Side chain changes in a minibinder against methylmalonyl-CoA mutase

An isoleucine on a strand of the target, methylmalonyl-CoA mutase from Thalassospira, was the landmark of this site: it offered a binder both a backbone to hydrogen bond with and a hydrophobic side chain to lean on. All structures and binding outcomes here were computed, not measured.

Target sequence: MTSPELATNLARFAEMEGRHPRLLLATASSAEESHHKHVATLFADGGFDVDIAPKNSDAQSIARQAVDCDADILVLIRLSLTAEDRVGVADVISSLAALDAEYIKFGIVGKTDDPARDNVDFVFDLEHLGTDDCEALVGYILEIEEDRVAQHI

Starting binder, 73 residues: SREAEELKDRLREERGIRFFLERGTERVYVVYADGSYRVYEEGEDEEEEKDPEIRRAMRLMRRRYRERLRRRR

Here is the predicted structure of the unmutated complex.
Amino acid sequence: MTSPELATNLARFAEMEGRHPRLLLATASSAEESHHKHVATLFADGGFDVDIAPKNSDAQSIARQAVDCDADILVLIRLSLTAEDRVGVADVISSLAALDAEYIKFGIVGKTDDPARDNVDFVFDLEHLGTDDCEALVGYILEIEEDRVAQHI
Amino acid sequence: SREAEELKDRLREERGIRFFLERGTERVYVVYADGSYRVYEEGEDEEEEKDPEIRRAMRLMRRRYRERLRRRR
Repeated sequence: MTSPELATNLARFAEMEGRHPRLLLATASSAEESHHKHVATLFADGGFDVDIAPKNSDAQSIARQAVDCDADILVLIRLSLTAEDRVGVADVISSLAALDAEYIKFGIVGKTDDPARDNVDFVFDLEHLGTDDCEALVGYILEIEEDRVAQHI
Repeated sequence: SREAEELKDRLREERGIRFFLERGTERVYVVYADGSYRVYEEGEDEEEEKDPEIRRAMRLMRRRYRERLRRRR
């Protein structure tokens, strides 16, 4: 069952948007692909509508797909900090910017000491990913939407 | 797409069943209440699922995905 705090955040998001938060999940290389089911399941349990990017997608394709599926959140699973990734964090950031899609919040599930942590919107530890992270993420996007509604007419 | 979300919500809330779609391949992952999962290809593989609500959810998910592909900018 969803925690009371997460359920509250999801209910408020649904009141404002009329839908579940949407998440596109991708992997930085083939090494992370064994984790995508586990991570997708945790976000689905957290109330997200989850799609998975094709396993051979590059950064430009991933950014395009996030736009195409109306994602609120883009997550990259990234565990190796020294390997040559198929999908680079900077390339995803640049690709989202090129599509005027910086409204999509982009983050990493992997290691909290990832050097890219200051360049993305969030980093969650894969080993401890759970309900609290989902709550925080829904709260984050909810706060952004509440600010936009309060300021825009 | 409202129909797909409503059915998926009911299945998750009432039966603990979760769904996610792999883009490109259109494979649907079904995660059952006990944490087990199965990956369904469209067609014969999907028809092996005996539960008509689960089959319907998978079909609605694929239809929504295909409609989004036709409408993307």

That isoleucine, Ile52, paired with the first strand of the binder. To one side lay a target helix carrying Lys37, Ala40, Thr41, Ala44 and Asp45, and to the other lay target Pro54, Gln65 and Cys69. The target strand also presented two acids, Asp49 and Asp51. Each round made one mutation in the template, meaning the best binder so far.

Round 1. Glu22Tyr replaced a glutamate on the binder's first strand that rested against target Ile52. So here was the deal with this variant: it was predicted to bind far worse, and the template stood. No reliable bound arrangement emerged, so there were no new contacts to read. A bulky ring may have been hard to fit beside the paired strands.

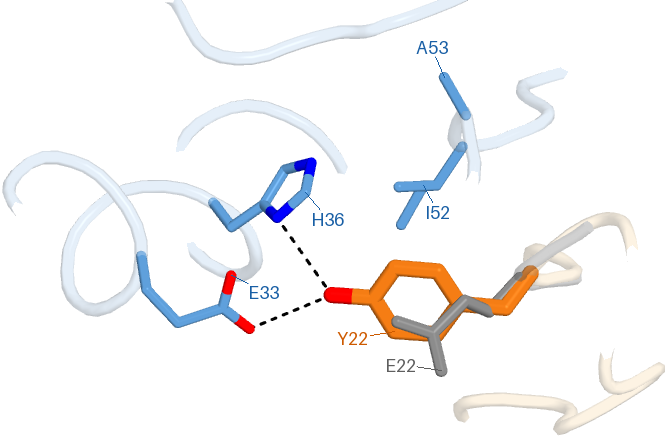
Glu22Tyr near target Glu33, His36, Ile52 and Ala53, with the old side chain in gray, the new one in orange and target residues in blue. In every panel, a dashed line is a polar contact in that particular model; the text counts only contacts that most of the models share.

Round 2. Leu21Asn changed the neighboring strand residue, whose backbone hydrogen bonded to that of target Ile52. The computed verdict was a large loss, and leucine stayed. The binder could not be placed with confidence. Asparagine can make the same backbone bond, so the likelier trouble was its short, polar side chain, which is less suited to supporting a strand.

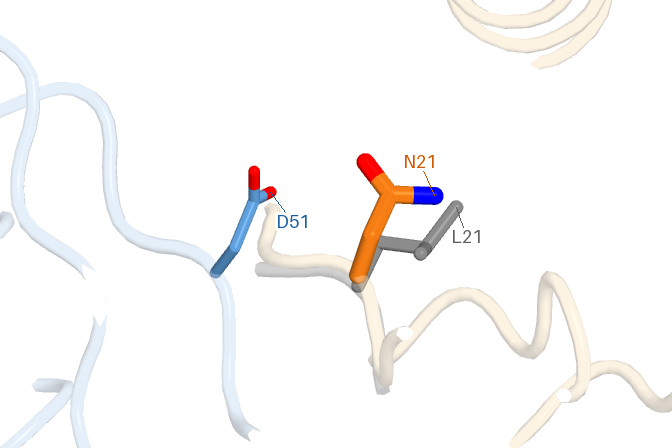
Leu21Asn beside target Asp51.

Round 3. Phe20Tyr added a hydroxyl to a first-strand ring that lay against target Ala40, Val50 and Ile52. For the modelled complex, this was an affinity-reducing change, and it was dropped. Tyrosine kept those partners and reached target Lys37, while binder Arg12 and Arg71 picked up contacts elsewhere. The cost of putting a hydroxyl into a mostly hydrophobic patch may have outweighed these additions.

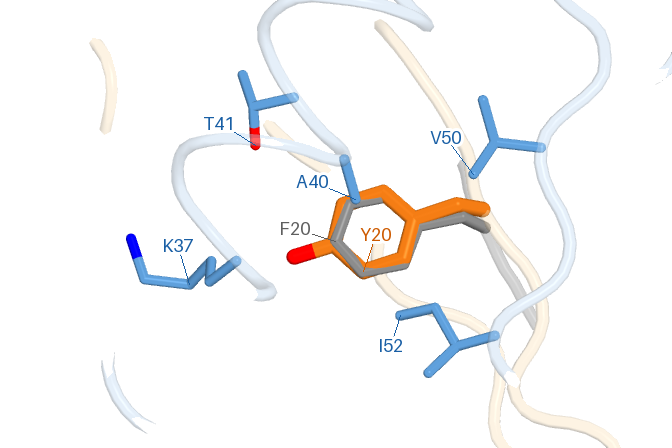
Phe20Tyr among target Lys37, Ala40, Thr41, Val50 and Ile52.

Round 4. Consider Tyr29Leu, on the binder's second strand, where tyrosine touched target Lys37. It greatly improved predicted binding and became the template. Leucine still touched Lys37, but the surroundings shifted: binder Phe20 reached target Ala44, binder Arg18 moved its packing from target Ala44 and Asp45 to Thr41, and binder Glu5 hydrogen bonded to the backbone of target His20. The smaller side chain plausibly let the binder settle better against the target helix.

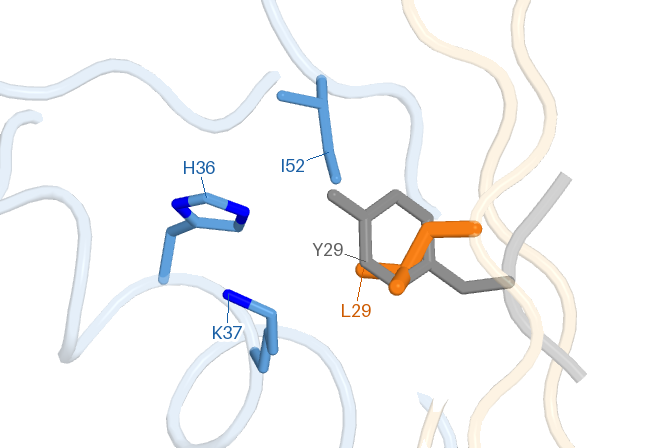
Tyr29Leu with target His36, Lys37 and Ile52.

Round 5. Phe19Leu altered a first-strand residue that only grazed target Val50. The deal with this variant was better predicted binding, so it was carried forward with Leu29. Leucine made no lasting contact with the target, although binder Arg12 now leaned on target Ala44. The benefit was probably indirect, perhaps through how the binder's first helix sat against its own strand.

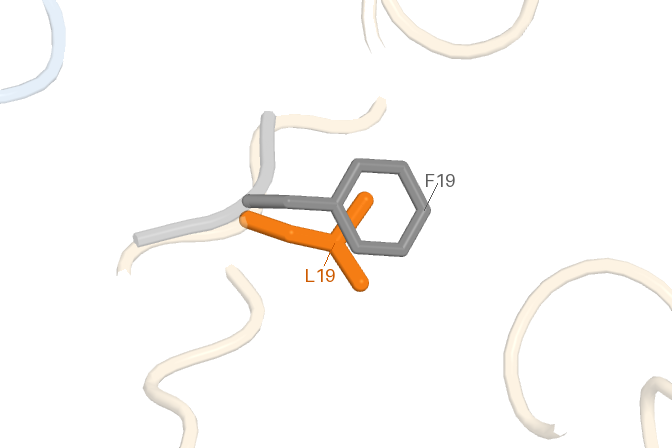
Phe19Leu, with no target residue near enough to be drawn.

Round 6. Leu21Ile put an isomer at the position whose backbone paired with target Ile52. The predicted verdict was neutral, and the template kept leucine. The backbone hydrogen bond persisted. Set beside the asparagine result, this suggested that a sizeable hydrophobic side chain mattered here more than where it branched.

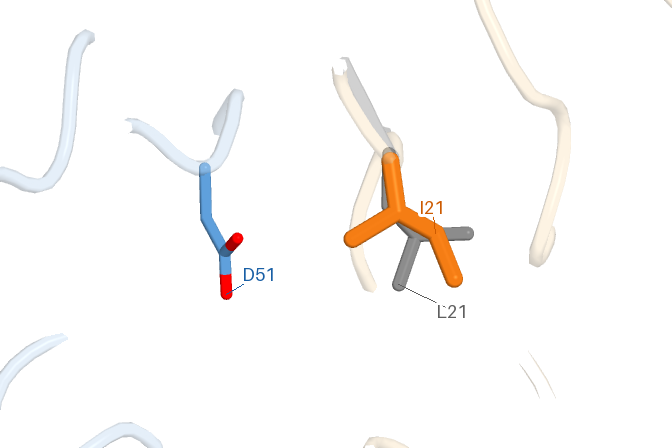
Leu21Ile beside target Asp51.

Round 7. Lys8Tyr removed a lysine on the binder's first helix that formed a salt bridge with target Asp49. In the computed complex, this was a strongly affinity-reducing change, and lysine was retained. Tyrosine found no steady partner, and binder Glu22 came off target Ile52. Binder Arg68 formed its own bridge to Asp49, but apparently could not stand in for a positive charge at position 8.

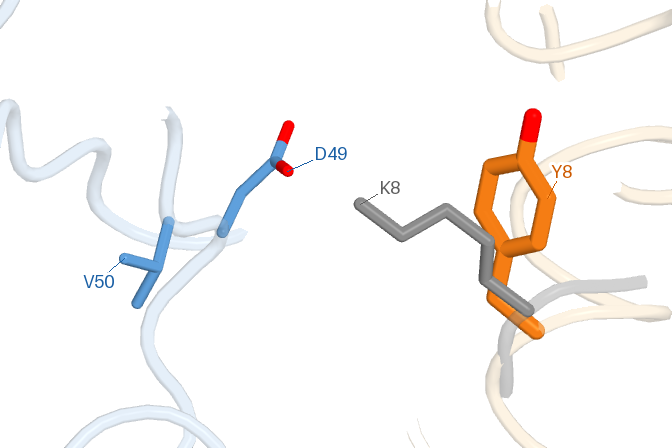
Lys8Tyr with target Asp49 and Val50.

Round 8. Take Phe20Val, which shrank the ring that by now covered target Ala40, Ala44, Val50 and Ile52. It made predicted binding far worse and was set aside. Valine held three of those partners but missed Ala44, and several neighbors rearranged, with binder Arg12 also leaving Ala44. Although valine suits strands, it was probably too short to span this patch.

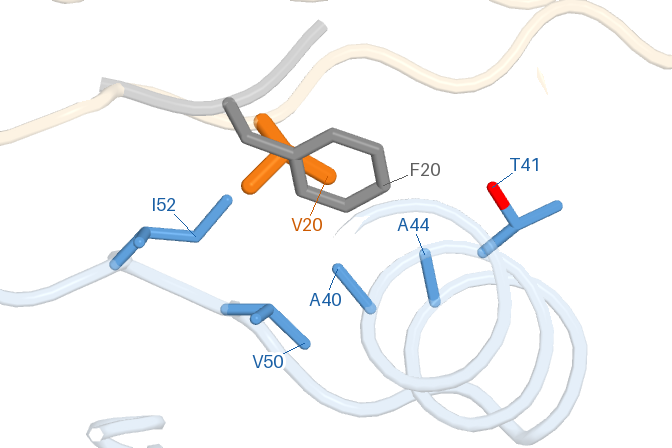
Phe20Val among target Ala40, Thr41, Ala44, Val50 and Ile52.

Round 9. Arg23Ile changed the loop after the binder's first strand. Arginine had touched target Pro54 and Cys69, formed a salt bridge with Asp51, and hydrogen bonded to Gln65 and, backbone to backbone, to Ile52. Here the deal was far worse predicted binding, and the template was unchanged. With no trustworthy placement of the binder, the cause stayed uncertain. Isoleucine gave up the polar side chain contacts, and its branching next to the backbone may have suited the loop poorly.

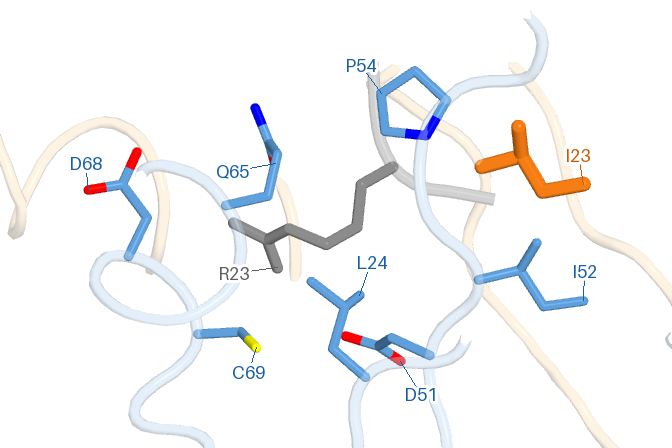
Arg23Ile laid onto the template's pose, near target Leu24, Asp51, Ile52, Pro54, Gln65 and Cys69.

Round 10. Leu21Ala trimmed the residue paired with target Ile52 down to a methyl side chain. The computed verdict was a loss, so it was not kept. The backbone bond survived, but binder Glu22 lost its contacts with target Ile52 and the Lys55 backbone, and binder Arg23 slipped off target Pro54. Leucine's bulk seemed to help hold the following residues in position.

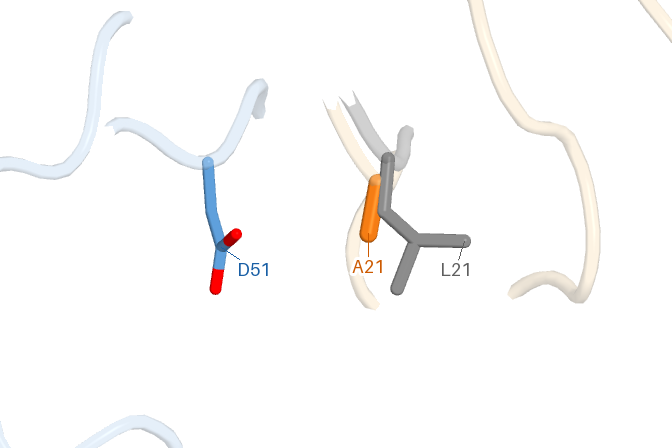
Leu21Ala beside target Asp51.

Round 11. Tyr37Val replaced a ring on the binder's third strand that lay against target Lys37. For the modelled complex, this was an affinity-neutral change, and tyrosine remained. Valine still touched Lys37, while binder Glu22 lost its hydrogen bond to the backbone of target Lys55. Neither the ring nor that bond appeared to contribute much.

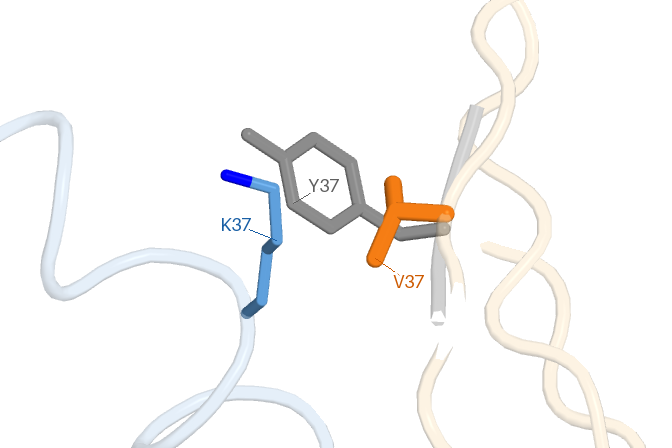
Tyr37Val next to target Lys37.

Round 12. Consider Leu21Arg, which put a positive charge on the residue bonded to the backbone of target Ile52. It sharply worsened predicted binding and was discarded. Arginine kept the backbone bond and added a salt bridge to target Asp51, yet binder residues 22 and 23 lost the same contacts as with alanine. The new charge pair evidently did not repay the loss of hydrophobic support.

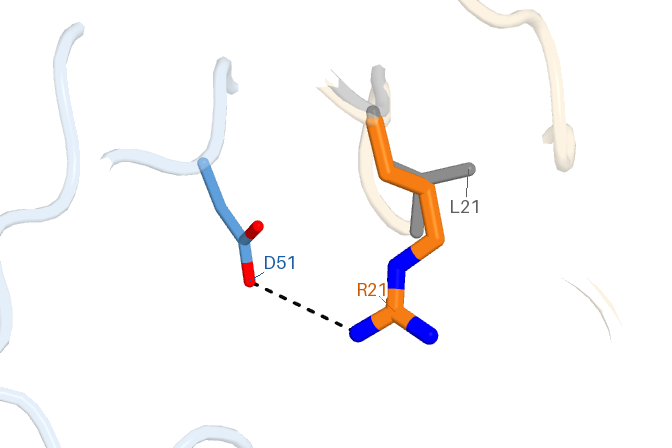
Leu21Arg beside target Asp51.

Round 13. Arg12Val shortened a residue on the binder's first helix that leaned on target Ala44. So here was the deal: the variant was expected to bind far worse, and arginine stayed. Valine made no consistent target contact, and no other contacts changed. Lost reach and valine's weak preference for helices could both have contributed, since the missing contact alone hardly explained so large a drop.

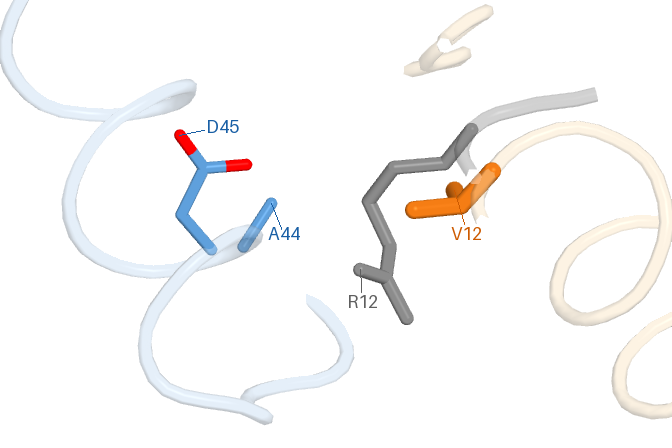
Arg12Val with target Ala44 and Asp45.

Round 14. Phe20Leu swapped the ring over target Ala40, Ala44, Val50 and Ile52 for an aliphatic side chain. The predicted verdict was a large loss, leaving phenylalanine in the template. Like valine, leucine missed Ala44, and again binder Arg12 left that alanine and binder Arg18 left target Thr41. Together with the tyrosine result, this pointed to a need for a broad, flat ring without a polar tip.

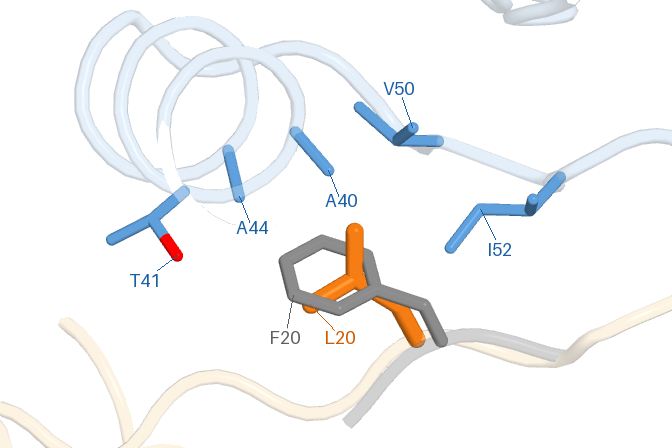
Phe20Leu among target Ala40, Thr41, Ala44, Val50 and Ile52.

Round 15. Arg23Pro replaced the loop arginine that contacted target Asp51, Ile52, Pro54, Gln65 and Cys69. In the computed complex, this was a strongly affinity-enhancing change, and it became the template. Proline gave up the salt bridge and hydrogen bonds and nestled against target Leu24, Pro54, Gln65 and Cys69. Binder Arg2, Glu5 and Thr25 gained contacts with target Gly18, Arg19 and Pro54, respectively. Binder Glu22 let go of target Ile52 and Lys55, and binder Arg27 no longer sat near the like charge of Lys55. Given how isoleucine fared, the likely advantage was proline's compact ring and restricted backbone, rather than hydrophobicity alone.

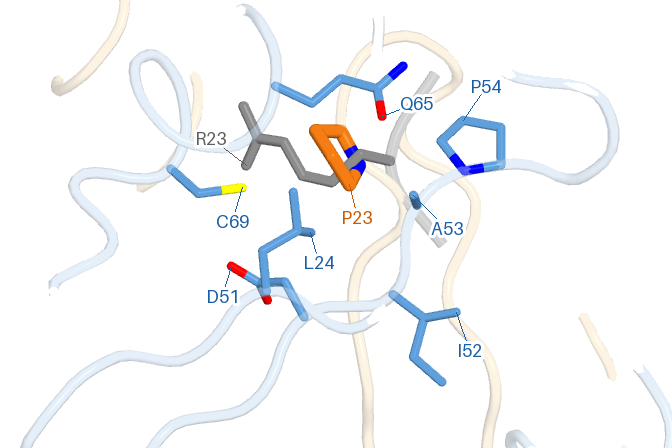
Arg23Pro with target Leu24, Asp51, Ile52, Pro54, Gln65 and Cys69.

Round 16. Take Arg2Leu, near the binder's amino terminus, where arginine hydrogen bonded to the backbone of target Gly18. It left predicted binding about the same and was not adopted. Leucine merely brushed target Gly18 and Arg19. A peripheral hydrogen bond competes with water, which may be why this one was worth little.

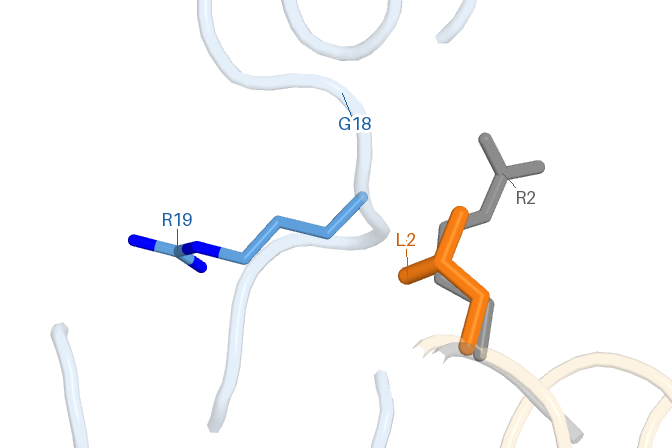
Arg2Leu near target Gly18 and Arg19.

Round 17. Tyr37Asn put a small polar residue where the third-strand tyrosine met target Lys37. The deal with this variant was roughly unchanged predicted binding, and the template stood. Asparagine touched Lys37 just as tyrosine and valine had, suggesting a loose contact with little preference for size or polarity.

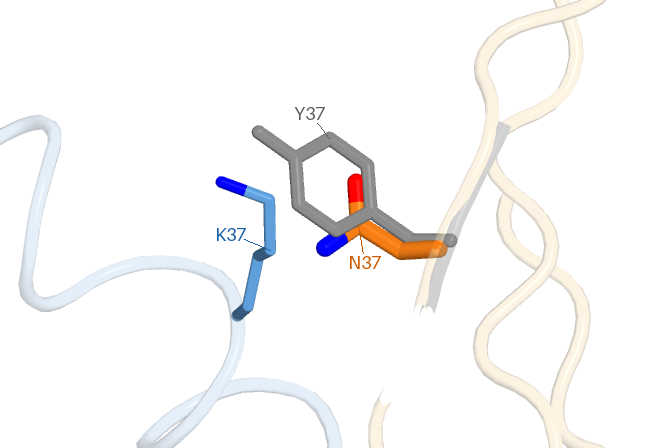
Tyr37Asn next to target Lys37.

Round 18. Glu22Trp enlarged the first-strand glutamate, which in this template rested on target Pro54. The computed verdict was a large loss, and glutamate was kept. Tryptophan touched both target Ile52 and Pro54, and the backbone of binder Leu21 gained a hydrogen bond to target Asp51, but binder Thr25 came off Pro54. As with tyrosine here, a large ring may have crowded the interface, although the contacts did not fully explain the drop.

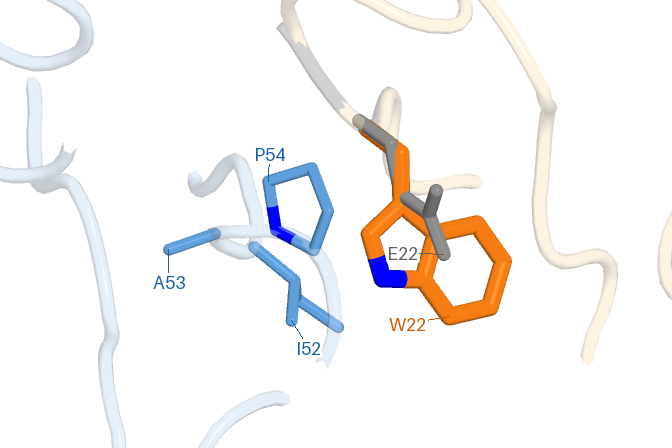
Glu22Trp with target Ile52, Ala53 and Pro54.

The best design overall was the template from round 15, carrying Phe19Leu, Arg23Pro and Tyr29Leu. It was predicted to bind far better than the start, with a confidently modelled interface.

Final sequence: SREAEELKDRLREERGIRLFLEPGTERVLVVYADGSYRVYEEGEDEEEEKDPEIRRAMRLMRRRYRERLRRRR

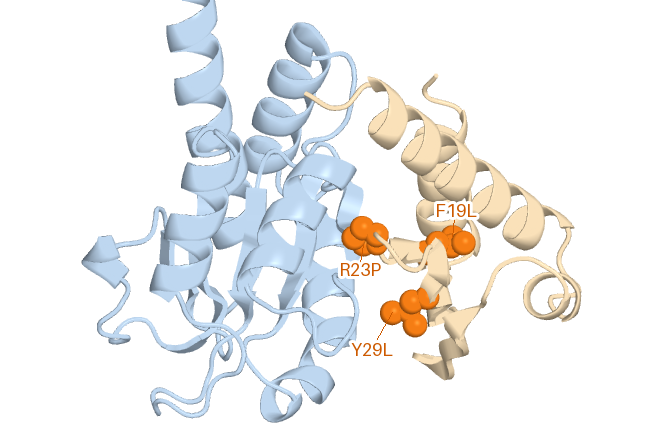
The whole final complex, with the target in pale blue, the binder in pale orange and the side chains that differ from the start as orange spheres.

So what did this target want? The predictions favored a binder strand paired with target Ile52, with leucine or isoleucine at binder position 21 and phenylalanine at 20 to cover target Ala40, Ala44, Val50 and Ile52. They favored proline at 23, against target Leu24, Pro54, Gln65 and Cys69, and leucine over the original aromatics at 19 and 29. On the binder's first helix, they favored Lys8 opposite target Asp49 and the long Arg12 reaching target Ala44. Binder Arg18, Arg64 and Arg68 also formed salt bridges, with target Asp45, Asp49 and Asp70 respectively, but were never mutated, so their worth remained untested.

Binder positions 2 and 37 tolerated the substitutions tried. Elsewhere, the predictions argued against large aromatics in place of Glu22, small or polar residues at 21, smaller or hydroxylated replacements for Phe20, isoleucine at 23, tyrosine at 8 and valine at 12, even when such a mutation brought a new contact with it.